# Designing a minibinder against bacterial Endonuclease V

Target sequence, Endonuclease V: MSENRAFPLPQTIAEAIDLQIRLRERVREEPLDTDCLRLVAGTDVSFERFGSEAWAGIVVLRMEDMQVVDEVAVRTVVRFPYVPGLLSFRESPPLLEAWEQLRTKPDVVLCDAHGRAHPRRFGMACHFGLLVDTPTIGCAKSLLCGEVETMSPMGDWLPIHDGNELIGAALCTQPHARPVYVSIGHRVDLPSAIEVVRRCVRKHRIPEPLRLAHELVTRARKAPL

Starting binder, 90 residues: MRVEVLENELEPEEAEAIARLVKEFFSRVDRRASRKEPILVAEELFEEIQKASPLAIKGIDFDDDGNLVQEFRRPGSPERLVLRLRLEFR

Backbone model:
């Protein structure tokens, strides 16, 4: 019998929500010096159709050339139900397990998830960033909450607001493609988050750290036991 | 308000009970609640269904067409059982 004890899981939806509300007060919004970043990571979590198995992957790349310098994939058990506002409770334990196996720790992490673009301003990028005390950025494929301000372009991105609150950016990474949805996690501000994502884009809509993390998890999921 | 079963991997009685609960839940929702974010609605509905069902609810979401998608497990089984409901308001 093994249990993930790095972060105890709440027993109910109400407890999970209360925990998010308490933990969000520990999230730090601050400029990140993007000129000093040497290593960037991408993360992905995938789930088995039958059973509670999950595969989590982390890929660490050099910012300069997007070359892979470390990668970890783990296969583990998910113990929290799928509820869209509470995904961090499913995904953070597998990702933390993978993080602990990295030999090369990154300076910043891109998460295939939201940060502050979340009903309680505490998405998976915020949660994971607190757990590992590392700058994190949410870079999701679709909008979770709020509305994109299509009439207020800021160059290559559009603001995402929830009411009067700026919670993220819909960033154009490729011509004529759907945007990626950037939001701050931990120890980053929105201008820095957008710049890091820009520097990680190559030929695809999805930034290289996230694209390669997805490929790693896909290979791990298909591998023989 | 009507609820239509689009996909059901539960027993018919189980699906019917959950569909009735969902219909009752949304009948209680006043017009102001229709402006709630779908995520907050999903969280409340998860708790309501879990209180009323002996099945372990393992997930809830809205699909791209606005249908309610739910996933269940029977005790001791790894099998994922899907229930998809179309929600018609009015």
């Amino acid at each position: 019998m093994s249990e993930n004890r790095a972060f105890p899981l709440p027993q109910t939806i109400a407890e999970a929500i209360d925990l998010q509300i308490r933990l969000r007060e520990r999230v730090r919004e601050e400029p990140l010096d993007t000129d000093c970043l040497r290593l960037v990571a991408g993360t992905d979590v995938s789930f088995e159709r039958f059973g509670s198995e999950a595969w989590a992957g982390i890929v660490v790349l050099r910012m300069e050339d997007m070359q892979v310098v470390d990668e970890v994939a783990v296969r583990t058990v998910v113990r929290f139900p799928y509820v869209p506002g509470l995904l961090s409770f499913r995904e953070s334990p597998p990702l933390l397990e993978a993080w602990e196996q990295l030999r090369t720790k990154p300076d910043v992490v891109l998460c295939d998830a939201h940060g502050r673009a979340h009903p309680r301003r505490f998405g998976m990028a915020c949660h994971f960033g607190l757990l590992v005390d590392t700058p994190t950025i949410g870079c999701a494929k679709s909008l979770l909450c709020g509305e994109v301000e299509t009439m207020s372009p800021m160059g290559d991105w559009l603001p995402i607001h929830d009411g009067n609150e700026l919670i993220g950016a819909a960033l154009c990474t490729q011509p004529h493609a759907r945007p990626v949805y950037v939001s701050i996690g931990h120890r980053v501000d929105l201008p820095s988050a957008i710049e890091v994502v820009r520097r990680c884009v190559r030929k695809h809509r999805i930034p290289e750290p996230l694209r390669l993390a997805h490929e790693l998890v896909t290979r791990a999921r298909k591998a023989p036991l | 308000m009507r609820v239509e079963v689009l996909e059901n991997e539960l027993e018919p009685e189980e699906a019917e009970a959950i569909a009735r609960l969902v219909k009752e839940f949304f009948s209680r929702v006043d017009r102001r609640a229709s402006r709630k974010e779908p995520i907050l609605v999903a969280e409340e509905l998860f708790e309501e269904i879990q209180k009323a069902s002996p099945l372990a609810i393992k997930g809830i979401d809205f699909d791209d067409d606005g249908n309610l998608v739910q996933e269940f497990r029977r005790p001791g089984s790894p099998e994922r059982l899907v229930l998809r409901l179309r929600l018609e308001f009015r």

The site consists mostly of target loops, with I13 and I17 contributed by a helix. The binder's second helix lies across it: I39 meets target P84, P119 and L144, F46 rests against target I13, P81 and V83, and E43 forms a salt bridge with target R120. On the binder's second strand, K58 and I60 make backbone hydrogen bonds with target Y82, which binder D61 also contacts.

All structures and binding effects here are computational predictions, with no experimental measurements behind them. Each step mutates the working design, meaning the best binder so far.

Step 1. E43S and D61F together sharply decrease predicted affinity. Serine is too short and lacks the charge to replace the salt bridge to target R120, while phenylalanine cannot reproduce aspartate's hydrogen bond to target Y82. The variant cannot be placed reliably on the target, and either loss might be responsible. The starting design stays.

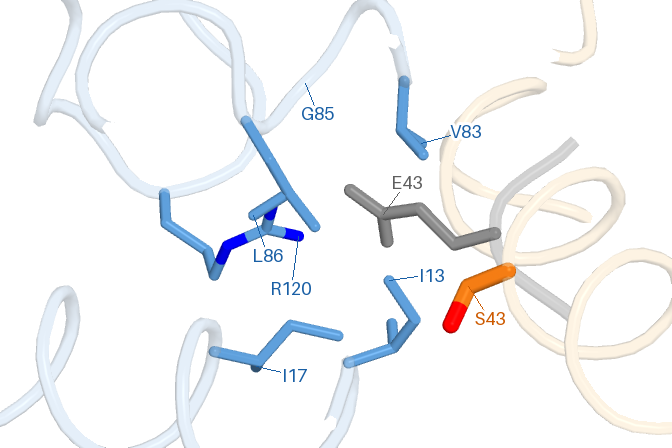
E43S overlaid on the earlier pose near target I17, V83 and R120, with the old side chain gray, the new one orange and target residues blue. Only one of the repeated predictions is pictured each time, with dashes for its possible hydrogen bonds; the discussion ignores those that don't recur across predictions.

Step 2. E43Q alone is predicted to bind far worse and is dropped. Glutamate lies against target I17 and V83 while pairing with target R120. Glutamine has nearly the same shape but no charge, and no dependable binding mode emerges. This suggests that the charge matters in the starting sequence.

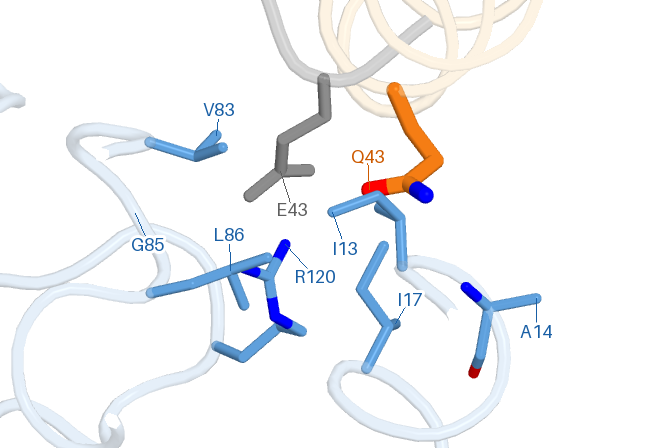
E43Q overlaid on the earlier pose, beside target I17, V83 and R120.

Step 3. With R35K and K58Q, predicted affinity increases, and both mutations enter the working design. Position 35 has no stable target contact before or after. Q58 keeps the hydrogen bond to target Y82, which runs between backbones and so needs no particular side chain. These contacts do not explain the gain.

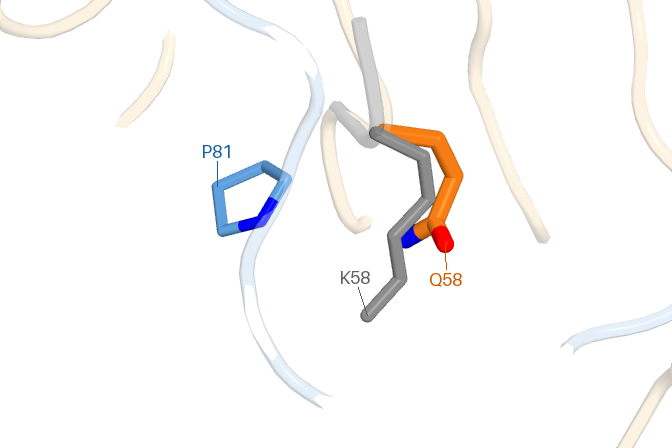
K58Q beside target P81.

Step 4. E43Q, now on the updated working design, underperforms in silico and is not kept. Glutamine stays against target V83 and L86 and hydrogen bonds to target R120 and the backbone of target P84. It gives up the salt bridge and the contact with target I17, and here the neutral bonds apparently fall short of compensating.

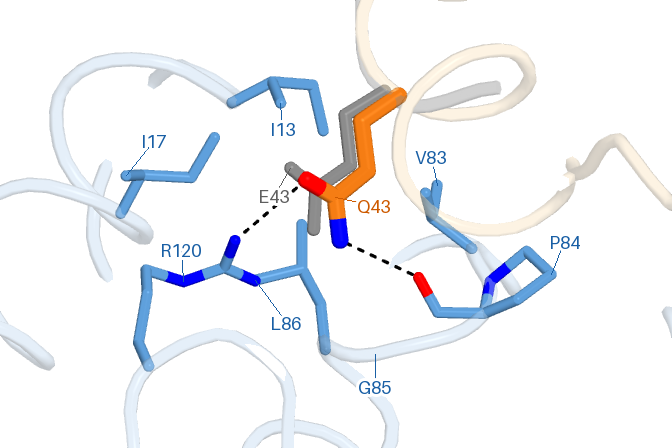
E43Q among target I17, V83, P84, L86 and R120.

Step 5. The pair A42R and I57M is predicted to bind much worse and is discarded. Binder A42 sits against target P84, while I57 only grazes target P81. A long, charged arginine may crowd a space that suits alanine, but the variant has no trustworthy placement, and methionine could share the blame.

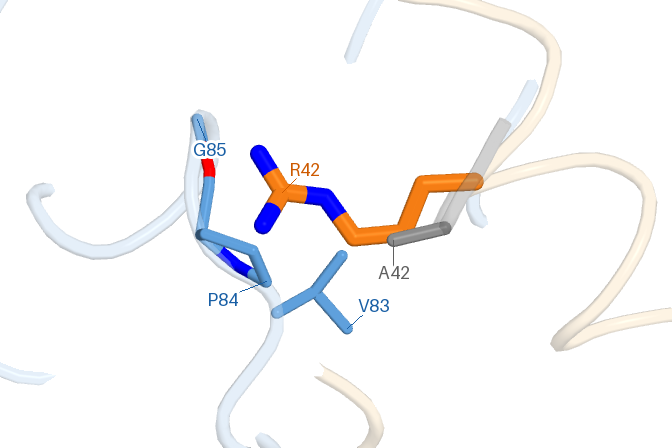
A42R overlaid on the earlier pose, near target V83, P84 and G85.

Step 6. Predicted affinity falls steeply with L40Y and D61V, so neither is retained. L40 lightly brushes target P119 and R120, whereas D61 hydrogen bonds to target Y82. Valine removes that polar group, and tyrosine adds bulk at position 40. Either could disrupt the fit, though the new contacts remain uncertain.

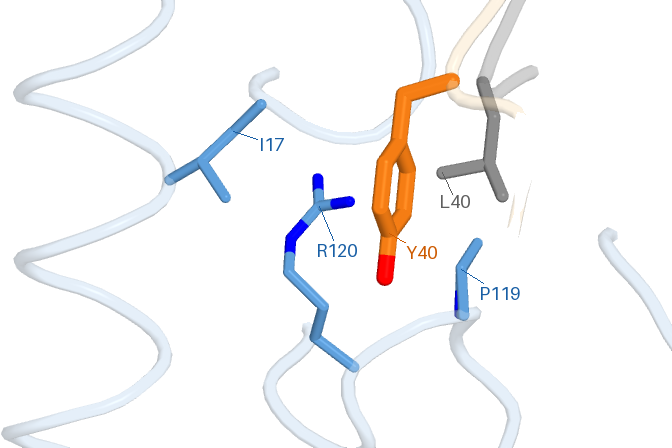
L40Y overlaid on the earlier pose, near target I17, P119 and R120.

Step 7. E43A with I57S underperforms heavily in silico and is set aside. Alanine offers target R120 neither a charge nor a side-chain hydrogen bond, and has less surface for target I17, V83 and L86. No reliable complex results. Since I57 merely skims target P81, position 43 is the likelier cause, although it is not isolated.

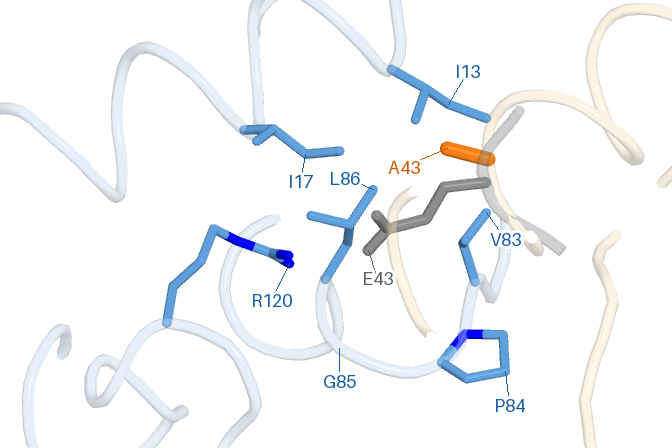
E43A among target I17, V83, L86 and R120.

Step 8. V69I outperforms the working design in silico and is carried forward. Valine, on the binder's third strand, has no persistent target contact, while isoleucine reaches target F50. Its extra carbon plausibly helps cover the aromatic ring in this design, extending the hydrophobic interface without adding a polar group that needs a partner.

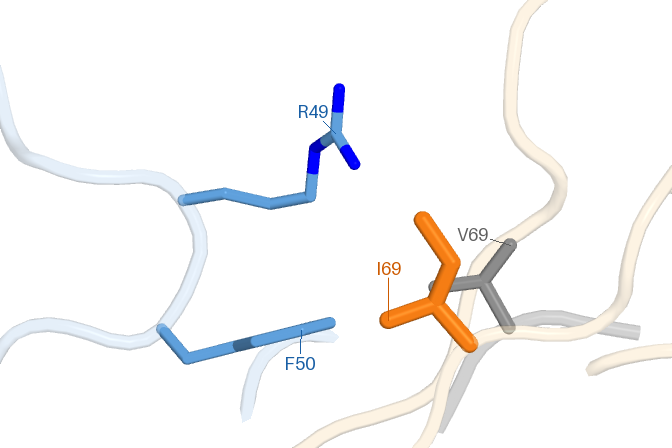
V69I beside target R49 and F50.

Step 9. F46Q and E71K bring a large decrease in predicted affinity and are rejected. F46 occupies the nonpolar patch formed by target I13, P81 and V83, where a polar amide is probably a poor substitute. E71 touches target F50, and lysine reverses the charge at that binder position. The variant finds no convincing placement, and the two effects cannot be separated.

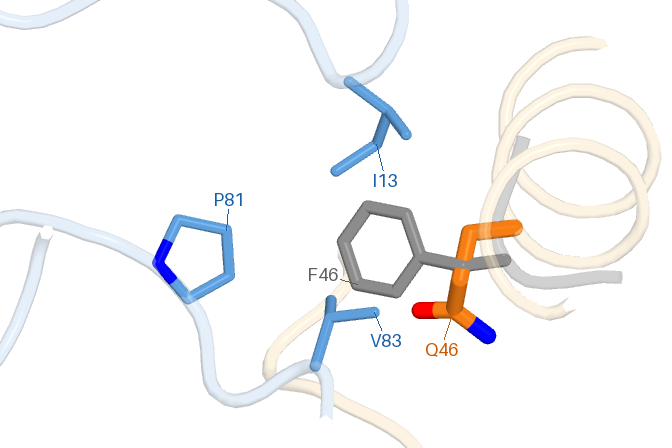
F46Q overlaid on the earlier pose, against target I13, P81 and V83.

Step 10. The variant carrying F46W and D61E is predicted to bind far worse, leaving the working design unchanged. By now D61 contacts target R49, F50 and Y82, with a salt bridge to the arginine and a hydrogen bond to the tyrosine. Both mutations preserve chemical class but add size. Glutamate may overshoot those partners, or tryptophan may overfill the patch at target I13, P81 and V83. The modelled complex is too uncertain to say which.

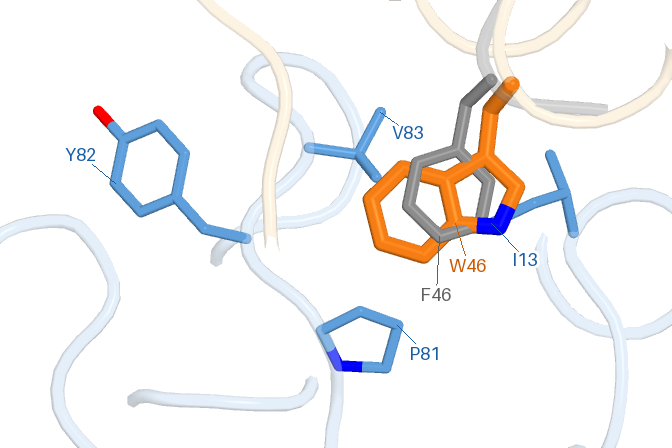
F46W overlaid on the earlier pose, near target I13, P81, Y82 and V83.

Step 11. S34T and R90S increase predicted affinity, and both are adopted. These loop positions make no lasting target contact in either form. Elsewhere, binder E37 no longer lies close to target D162. Relief of repulsion between those negative charges could contribute, but it cannot be traced to either mutation.

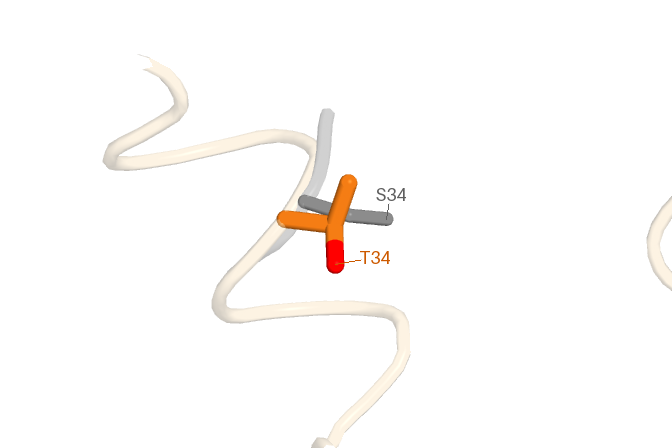
S34T, with no target residue near enough to be drawn.

Step 12. Combining E43Q with E79R greatly decreases predicted affinity, and both are left behind. E79 is a loop residue with no steady partner on the target, while E43 still meets target I17, V83 and R120. The variant lacks a credible binding mode. Losing the salt bridge may again be costly in this sequence, though an effect of E79R cannot be excluded.

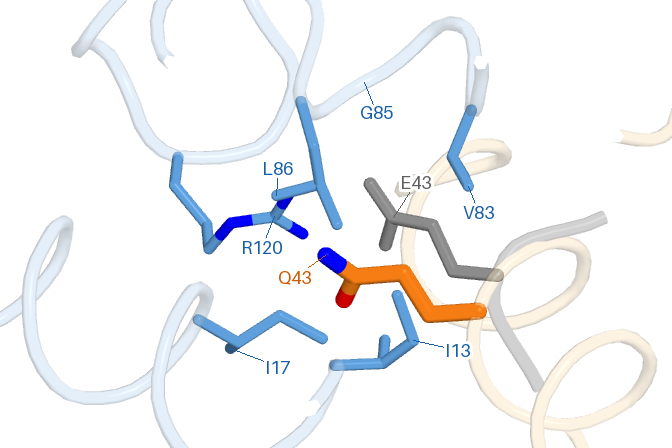
E43Q overlaid on the earlier pose, near target I17, V83, L86 and R120.

Step 13. P38K with E43Q outperforms by a wide margin in silico and becomes the working design. Q43 touches target V83 and hydrogen bonds to target R120 and the P84 backbone, much as in step 4. K38 has no stable target contact, but its neighbours gain some: binder K35 hydrogen bonds to the backbone of target L143, and binder K36 meets target P119.

The gain comes despite binder K36 approaching the like charge of target R121, I39 losing target P119, and A42 losing target P84. Proline restricts the backbone and lacks an amide hydrogen, so replacing it may let the start of the helix settle differently. The earlier E43Q results point toward a role for P38K, but it is never tested alone, so the credit belongs to the pair.

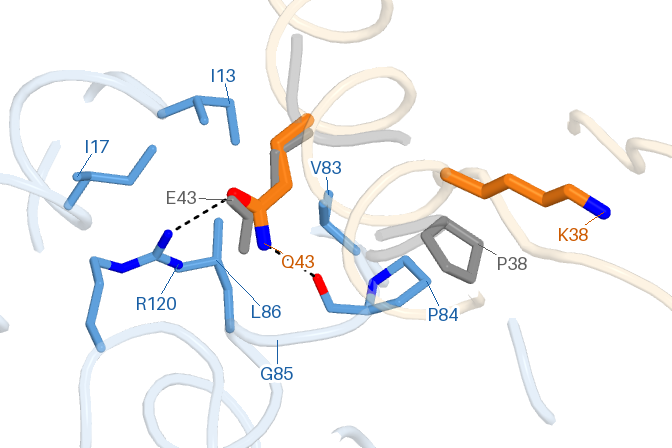
E43Q and P38K, with target V83, P84, G85 and R120.

Step 14. R32G and I69V leave predicted affinity about the same, so the working design keeps R32 and I69. Position 32 has no steady target contact either way. Valine now reaches target F50 just as isoleucine does, suggesting that the advantage seen in step 8 depends on the surrounding design.

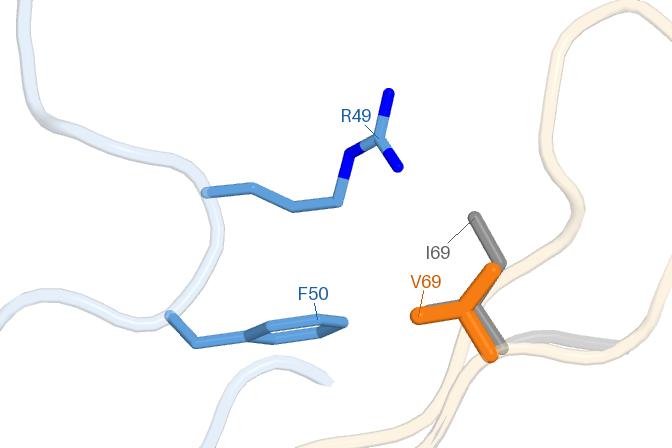
I69V beside target R49 and F50.

Step 15. Q58A and E71D are predicted to bind much worse and are not adopted. Q58 bonds to target Y82 through its backbone, which alanine could also do, although alanine generally favors strands less. Aspartate shortens the side chain that reaches target F50. With no well-defined complex to inspect, both explanations remain tentative.

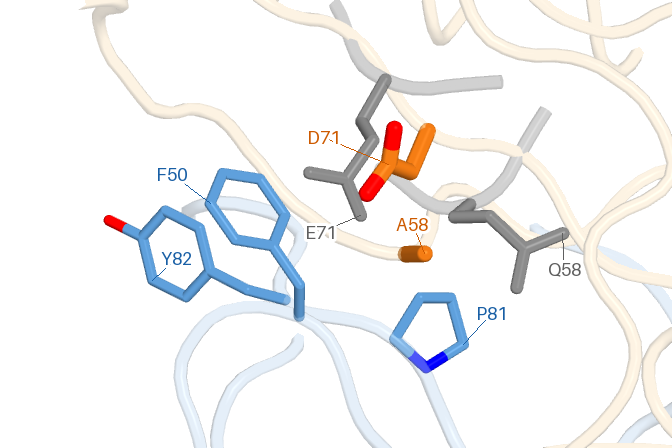
Q58A and E71D, with target F50, P81 and Y82.

Step 16. L40V with Q43D underperforms in silico, and the working design stands. Valine, like leucine, only brushes target P119 and R120. Aspartate restores a salt bridge to target R120 and keeps contact with target V83, but hydrogen bonds to the target backbone at G85 instead of P84. Its shorter reach may suit this arrangement less well, though L40V could also contribute.

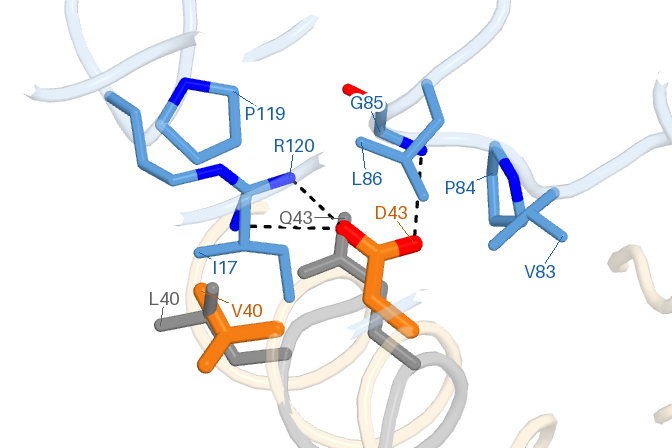
Q43D and L40V, with target V83, P84, G85, P119 and R120.

The best design overall comes from step 13 and carries S34T, R35K, P38K, E43Q, K58Q, V69I and R90S. It is predicted to bind far better than the start, and its interface is modelled with confidence.

Final binder: MRVEVLENELEPEEAEAIARLVKEFFSRVDRRATKKEKILVAQELFEEIQKASPLAIQGIDFDDDGNLIQEFRRPGSPERLVLRLRLEFS

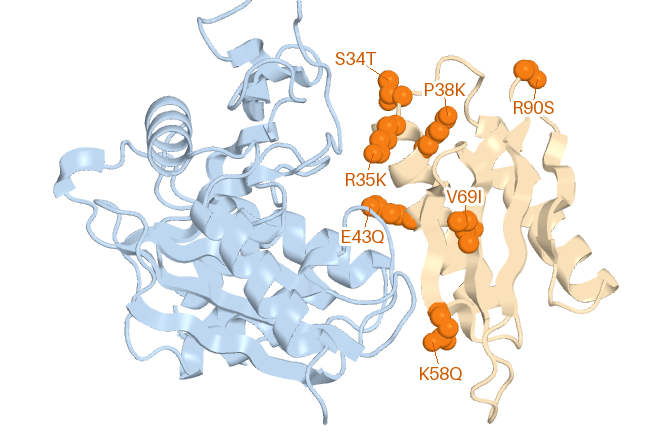
The whole final complex, with the target pale blue, the binder pale orange and side chains that differ from the start as orange spheres.

Against this target, the predictions favor a helix with well-fitted nonpolar side chains: binder F46 against target I13, P81 and V83, and binder I39 against target P84 and L144. Position 43 appears to need a polar side chain long enough to engage target R120. Glutamate is favored while P38 is present, and glutamine succeeds only alongside K38. In the final model, binder E47 hydrogen bonds to the backbone of target I13 and A14, binder K35 to that of target L143, and binder K36 forms a salt bridge with target D162.

Along the strands, the predictions favor backbone pairing of binder positions 58 and 60 with target Y82, and a short, acidic D61 for target R49 and Y82. Target F50 is covered by binder E71 and a branched hydrophobic residue at 69, while binder loop residue R80 pairs with target E48.

The predictions argue against short side chains at binder position 43, polar or larger ones at 46, replacing D61, and added bulk at 40 or 42. Changes to I57 or E71, and alanine at 58, also accompany large predicted losses. These warnings all come from paired mutations, so they mark risky choices without establishing the cost of each one.